The target is the PTS IIA-like nitrogen regulatory protein PtsN from Pseudomonadota: MLLSDLLSLDRVLPNVRANSKKRLLELISEELVRNDESLNSREIFESLCARERLGSTGLGNGVAIPHGRISENATVQAIFVKLSKPLAFDAQDGKPVDLLFALVVPQNCSSDHLKLLSQVAEQFSDPQLLSQIRNSDEPAELLELLSGTQH

The starting binder is a nanobody: QVQLVESGGGLAKPGGSLRLSCVATGTLSSGRRLGWYRQAPGKDRELVAEIFGTGSTNYADSVKGRFTISRDDAKNAVYLQMSDLKSEDTAVYYCNIKEIIVIGFHLTTQSYWGQGTRVTVSS

The two are predicted to dock like this:
């Protein structure tokens, strides 16, 4: 499964504002269910929060990868958020976060789903990619960058 | 389980060249970060060069323009082409592989190190 299969243009949000980690996770959960009656935003929000309580999903360099589980009848869901102002996220390097890639996987998640988490984290470890992302507010351009298209 | 085998070190004269190689065995993610570090006598280990899964590179200021890192993912290999060698480049050079894996639904960076290959630059 490729990252390009997980994101659509309406799941790339370039100018989001949130005043707290909890509010941001709530916004992410609401956006994930916007056009899908089979998904439950409260379930997703509680799962994202439960995972976050075990230790911040902030990786450093302004990046977080919030992740959680959804019902086994749903498919993997992803969303990219670029914050207009960095937010304290208890990241490992102590820096605030402005780039978030959230991923929720079925409760019976397979090794392929775990590979997606690793792939996202690896991609977001590249400072050149992060710079390109931070220099764009265009959803289509951001989607292209996130999909691994050559820059 | 992952093992790293370095080669290519040795003696060089100032202005000379060496090519370091590192081959990994075992199962690694395809997007892994590969690098070379060095440790001179009495000094801390320092980053020399690294290459990301995307192909982006990062070099220490002291080696920019003289050293080139490259990777061959089909062979699980990373290379360091060293040119215009200086006495200050004398050190033990270590191959490093970093990968991000999921353990217990947590993202964890695993780091693997070789045993090192000695590079000596002297007239």

The site combines a largely nonpolar patch of PtsN (Leu59, Ile65, Leu114, Leu117, Ala121) with polar neighbours such as Arg51, Glu122 and Asp126. The binder's CDR3 loop covers the patch, while CDR2 lies against target Ser125 to Gln128. Numbering is sequential along each chain, with no antibody scheme.

All structures and binding effects here are computed; none has been measured. Each variant is built on the best design so far and compared with it, and its mutations carry forward only if it does better.

In Ser56Ile + Leu107Gly, the binder gives up a CDR2 serine that hydrogen-bonds to target Asp126 and a CDR3 leucine lying against target Leu59, Ile65, Leu117 and Ala121. Does it become less sticky? Yes, far less sticky, by prediction. No reliable bound arrangement emerges. Isoleucine has no hydroxyl and glycine cannot cover the patch, so either change could be responsible.

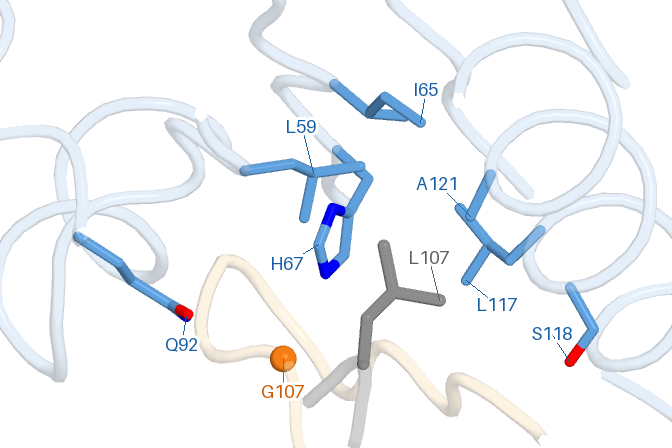
Leu107Gly laid onto the earlier pose near target Leu59, Ile65, Leu117 and Ala121, with the old side chain gray, the new residue orange and target residues blue. The close-ups each come from a single predicted structure, whose polar contacts are dashed; the text goes by what most predictions agree on, which may be fewer bonds.

Phe52Arg + Ser56Gly removes a CDR2 ring resting on target Ser125, Asp126 and Pro127, along with the serine's bond to Asp126. Does it leave binding intact? No, it is predicted to impair binding severely. The binder finds no convincing position. Lost ring packing and the missing hydroxyl are both plausible causes.

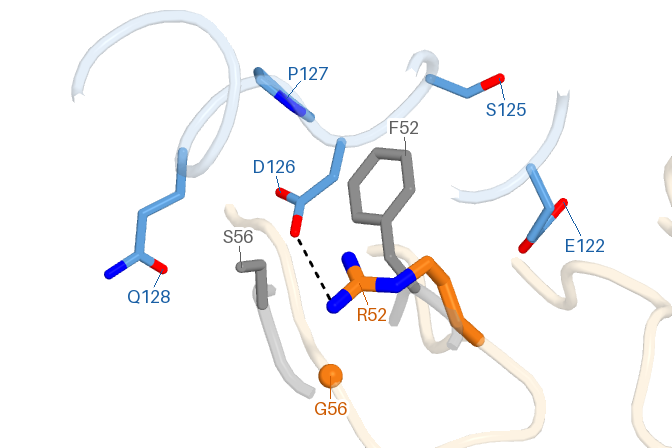
Phe52Arg + Ser56Gly beside target Ser125, Asp126, Pro127 and Gln128.

Ser56Lys + Phe105Asn alters that serine and a CDR3 phenylalanine nestled among target His67, Gly68, Arg69, Val105, Leu114 and Leu117. Is binding enhanced? No, predicted binding is greatly diminished. The complex cannot be modelled with confidence. A small amide may suit the ring's niche poorly, though the lysine could also contribute.

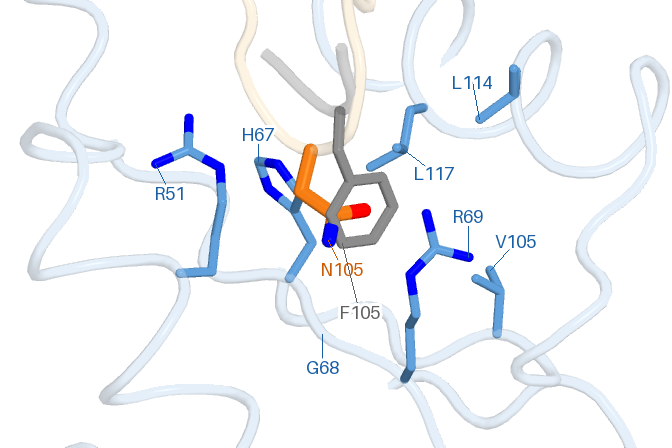
Phe105Asn laid onto the earlier pose, among target His67, Arg69, Val105 and Leu114.

Is the interaction likely to be reinforced by Leu107Met, which replaces the binder's leucine on the nonpolar patch? No, it is predicted to be undermined. Methionine retains only target Leu117, and binder His106 loses its hold on target Arg51. The patch probably prefers leucine's branched shape to a slender, flexible chain.

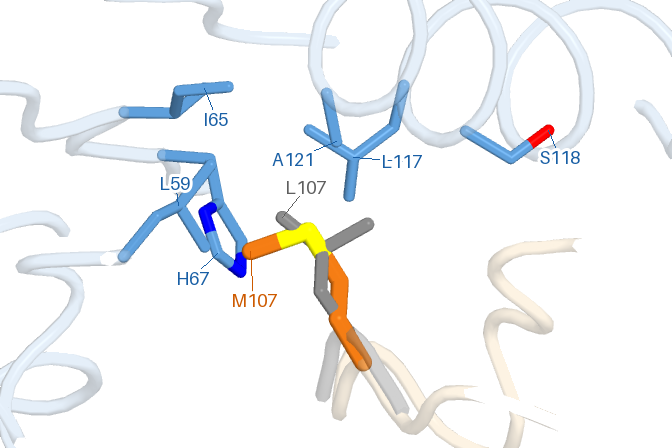
Leu107Met with target Leu59, Ile65, Leu117 and Ala121.

Phe105Ile removes the binder's ring from its niche between target His67 and Leu114. Is that a help, a hindrance or neither? Neither, really: predicted binding is about the same. Isoleucine keeps the backbone hydrogen bond to target Arg51 but leaves the niche for target Leu54, and binder His106 lets go of Arg51. The contacts do not explain why these losses cost so little.

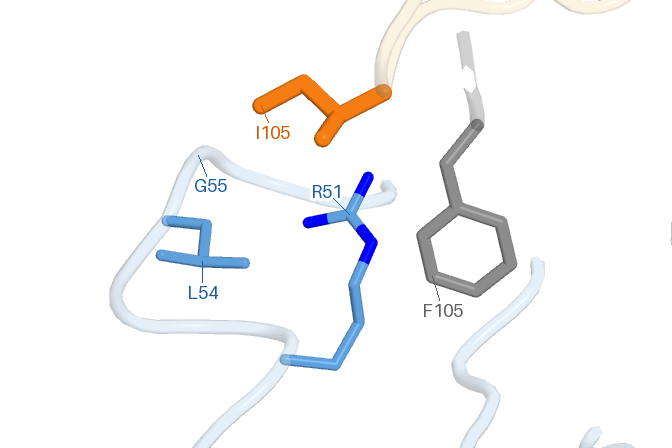
Phe105Ile near target Arg51, Leu54 and Gly55, with the old binder laid onto the new pose.

His106Pro replaces a CDR3 histidine that hydrogen-bonds to target Arg51 and leans on Arg51 and Leu54. Does the binder become less sticky? No, it is modelled as about equally sticky. Proline meets target Gln92. Backbone bonds to target Arg51, His67 and Ser118 disappear, while binder Ile103, Phe105 and Leu107 gain packing that may compensate.

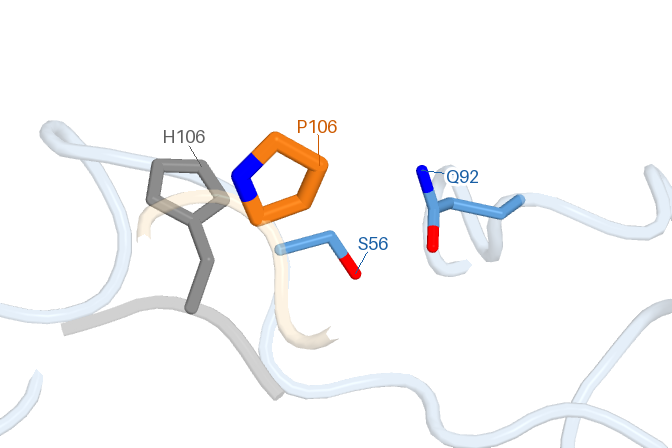
His106Pro near target Ser56 and Gln92, with the old binder laid onto the new pose.

Does Phe105Leu, which replaces the binder's ring beside target His67 to Arg69, leave binding intact? No, it impairs computed binding. Like isoleucine, leucine leaves the niche, touches target Leu54 and keeps the backbone bond to target Arg51. Neither seems to reproduce the ring's fit, but their contacts do not reveal why leucine fares worse.

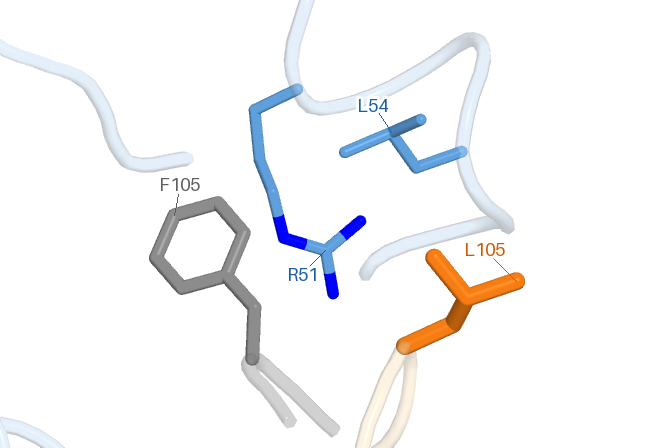
Phe105Leu near target Arg51 and Leu54, with the old binder laid onto the new pose.

Ser29Arg + Val102Arg changes a CDR1 serine that grazes target Glu122 and a CDR3 valine seated on target Leu114 and Leu117. Is binding enhanced? No, it is expected to be sharply diminished. No dependable pose appears. A long, charged side chain against those leucines is a likely problem, although neither mutation is tested alone.

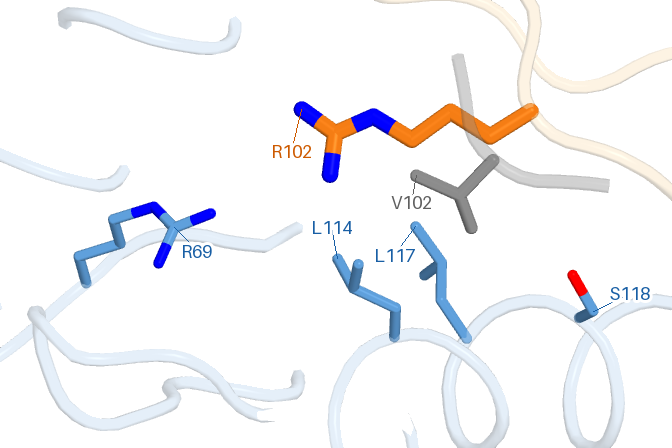
Val102Arg with target Arg69, Leu114, Leu117 and Ser118.

In CDR3, Ile100 touches target Ala121 and Glu122, and His106 bonds to target Arg51. Is the interaction likely to be reinforced by Ile100Tyr + His106Ile? Yes, it is predicted to be reinforced, and both mutations carry forward. Tyrosine preserves the backbone bonds to target Ser118 and Glu122 and adds packing against Ser118, while isoleucine only brushes target Arg51. The broader ring may cover the helix better, but the credit cannot be divided.

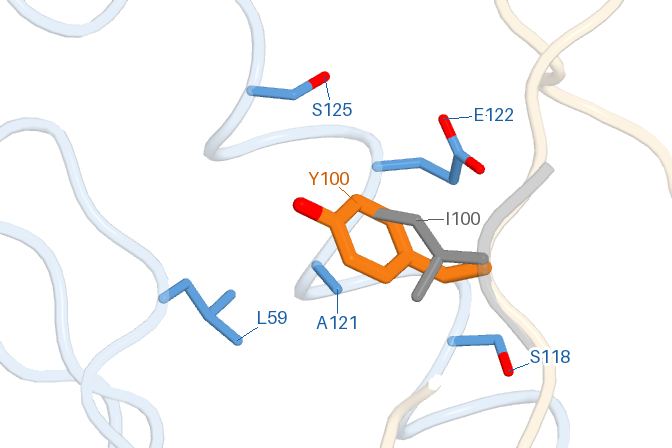
Ile100Tyr with target Ser118, Ala121, Glu122 and Ser125.

What is the verdict on Tyr100Asp, which replaces the binder's new ring over target Ser118, Ala121 and Glu122: help, hindrance or neither? A large hindrance, by prediction. Aspartate keeps the backbone bond to Ser118 and contact with Ala121, but brings a negative charge close to Glu122. Repulsion and reduced coverage probably both matter.

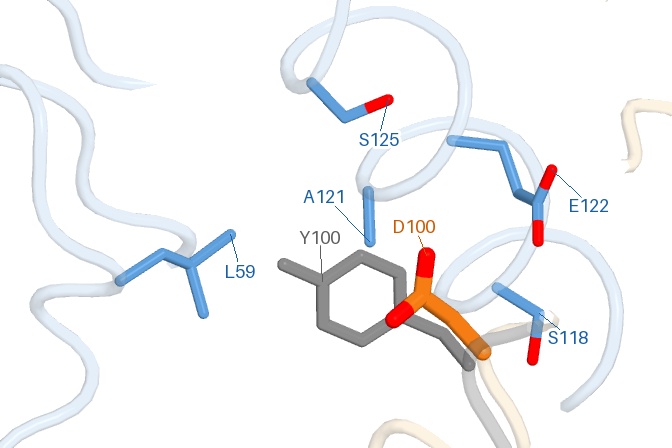
Tyr100Asp with target Ser118, Ala121 and Glu122.

Phe52Ile + Tyr100Asn removes the binder's rings from target Ser125 to Pro127 and from the helix around target Ala121. Does the binder become less sticky? Yes, it is computed to be much less sticky. Its placement becomes uncertain. Both replacements are smaller, so lost surface contact is a reasonable guess at either position.

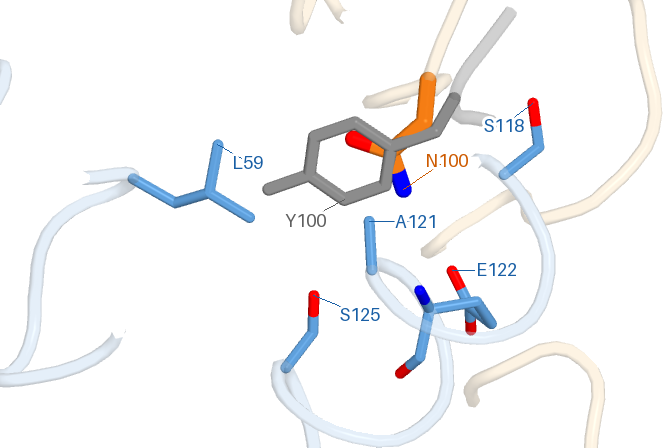
Tyr100Asn with target Ser118, Ala121, Glu122 and Ser125.

Ile103Pro changes a CDR3 residue that has no lasting contact with the target. Does it leave binding intact? Yes, and it improves predicted binding, so it joins the best design so far. Proline makes no steady contact either. However, binder Ser30 gains a hydrogen bond and packing with target Gln119, and the backbone of binder Gly31 bonds to target Ser118, while binder Ser56 loses packing against target Gln128. Proline restricts the backbone and may favor a loop shape that lets CDR1 approach.

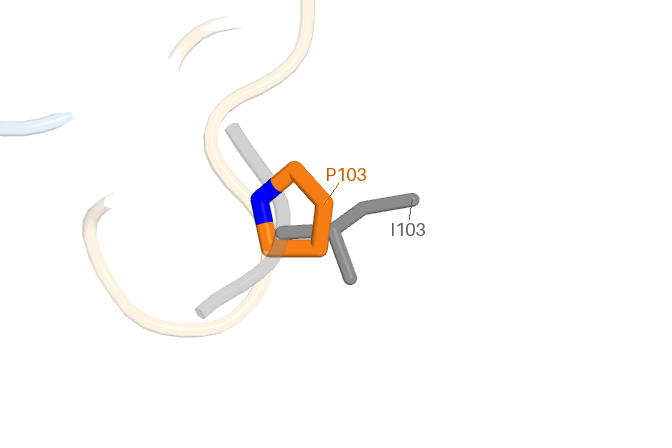
Ile103Pro, with no target residue close enough to be drawn.

Tyr100Ile + Ile106Pro replaces the binder's tyrosine, now also hydrogen-bonded to target Ser125, and its isoleucine, now resting on target Arg51 and Leu54. Is binding enhanced? No, it is greatly diminished in the prediction. No trustworthy complex results. Binder Ile100 and Pro106 were tolerated together before Pro103 arrived, which suggests that two nearby prolines overconstrain the loop.

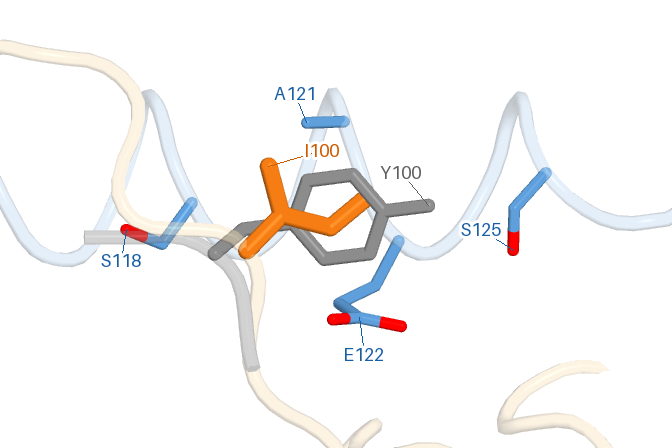
Tyr100Ile with target Ser118, Ala121, Glu122 and Ser125.

Binder Ser30 hydrogen-bonds to target Gln119, and the backbone of CDR2 Gly53 to target Glu122. Is the interaction likely to be reinforced by Ser30Phe + Gly53Tyr? No, the modelled interaction is undermined. Phenylalanine lies against target Lys115 and tyrosine bonds to Gln119, but the bonds from binder Gly31 to target Ser118 and binder Ser56 to target Gln128 vanish. The added bulk may disturb how the loops sit.

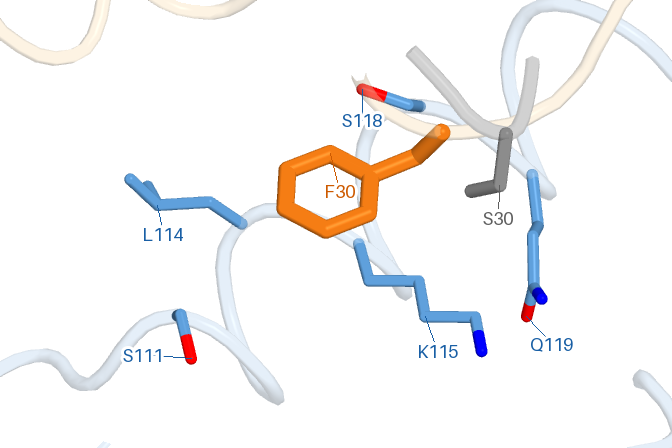
Ser30Phe with target Lys115, Ser118 and Gln119.

Gly53Asn + Ser56Tyr changes the same glycine beside target Glu122 and the binder's serine bonded to target Asp126 and Gln128. Help, hindrance or neither? A hindrance to predicted binding. Asparagine scarcely reaches Glu122, tyrosine rests on target Pro127 and Gln128 without the serine's bonds, and CDR1 loses its bonds to target Ser118 and Gln119. The new packing apparently cannot repay those polar losses.

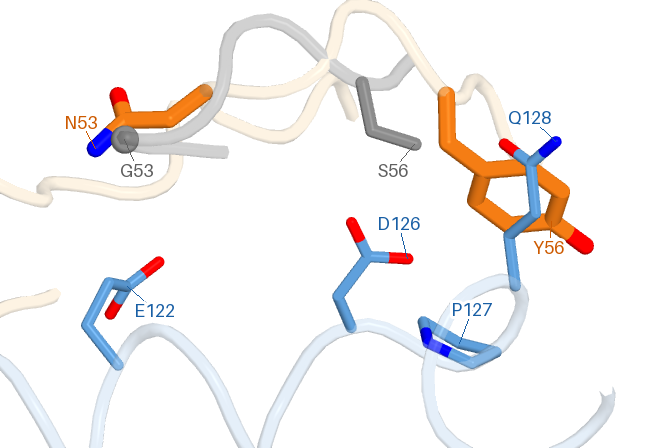
Gly53Asn + Ser56Tyr with target Glu122, Asp126, Pro127 and Gln128.

Ser30Pro + Ser56Asn replaces two binder serines, the first bonded to target Gln119 and the second to target Asp126 and Gln128. Does the binder become less sticky? No, it is predicted to become stickier, and both mutations are kept. Proline fits against target Lys115 and Gln119. Asparagine preserves the Asp126 bond while packing against Asp126 and Gln128, and binder Thr54 gains packing with target Asp126 and Thr149. A closer fit in either loop could explain the gain.

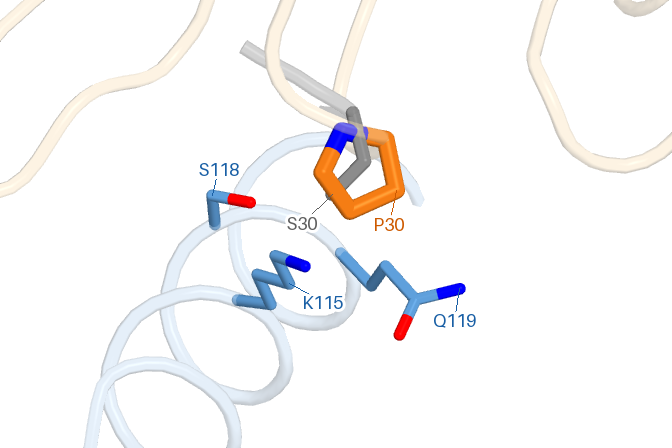
Ser30Pro with target Lys115, Ser118 and Gln119.

Does Thr108Ile + Ser111Asp, at two CDR3 positions without steady target contact, leave binding intact? Yes, computed binding is essentially untouched, so the pair is not kept. Neither new side chain engages the target. Binder Val102 gains contact with target Ser118, while binder Pro30, Gly31 and Thr54 give up some contact, apparently with little net effect.

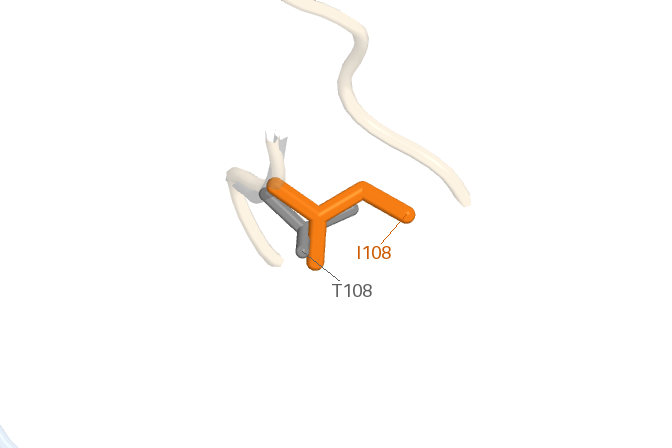
Thr108Ile, with no target residue near enough to be shown.

Tyr100His + Ile106Gln puts polar side chains where the binder covers target Ser118, Ala121 and Glu122, and target Arg51 and Leu54. Is binding enhanced? No, predicted binding is diminished. Both positions keep their packing partners, histidine adds hydrogen bonds to Ser118 and Glu122, and binder Ser29 also bonds to Ser118. The contacts alone do not explain the decline; the new bonds may fail to repay the cost of stripping water from polar groups.

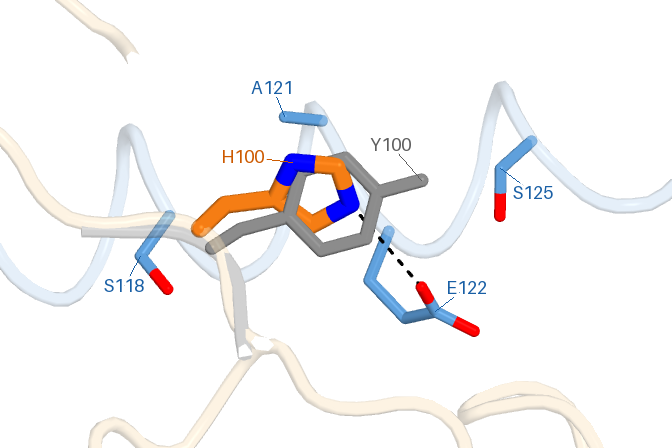
Tyr100His with target Ser118, Ala121, Glu122 and Ser125.

The best design overall carries Ser30Pro + Ser56Asn + Ile100Tyr + Ile103Pro + His106Ile and is predicted to bind far better than the start, with a confidently modelled interface: QVQLVESGGGLAKPGGSLRLSCVATGTLSPGRRLGWYRQAPGKDRELVAEIFGTGNTNYADSVKGRFTISRDDAKNAVYLQMSDLKSEDTAVYYCNIKEYIVPGFILTTQSYWGQGTRVTVSS

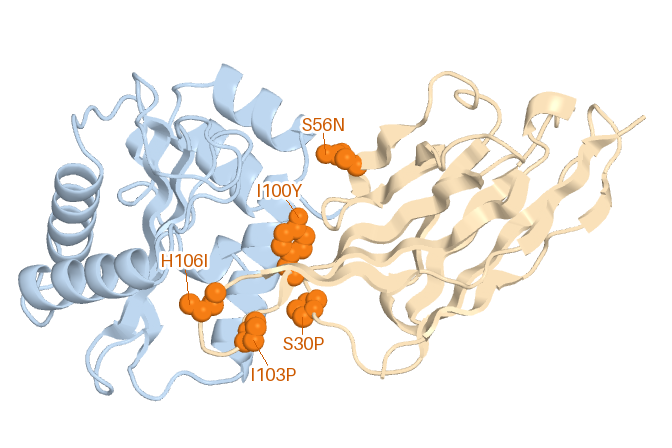
The whole final complex, with the target pale blue, the binder pale orange and side chains that differ from the start as orange spheres.

The predictions favor a largely nonpolar CDR3 against this target: Val102 on target Leu114 and Leu117, Leu107 on target Leu59 and Ala121, and Tyr100 across the helix at target Ser118 to Glu122, together with Ile106 beside target Arg51 and Leu54. Binder Phe105 fills the niche by target His67, although isoleucine is tolerated at that position. Proline is favored at binder position 103, probably for loop shape.

At the polar edge, they favor keeping binder Phe52 against target Pro127 and binder Gly53 by target Glu122, with compact hydrogen-bonding side chains, Thr54 and Asn56, facing target Asp126. Binder Pro30, against target Lys115 and Gln119, is favored in combination with Asn56.

They disfavor negative charge at binder position 100, leucine at 105 and methionine at 107. On the less certain evidence of paired mutations, they also argue against arginine at 102, smaller polar residues at 100, losing the ring at 52, bulky side chains at 30, 53 or 56, and a proline at 106 once Pro103 is present.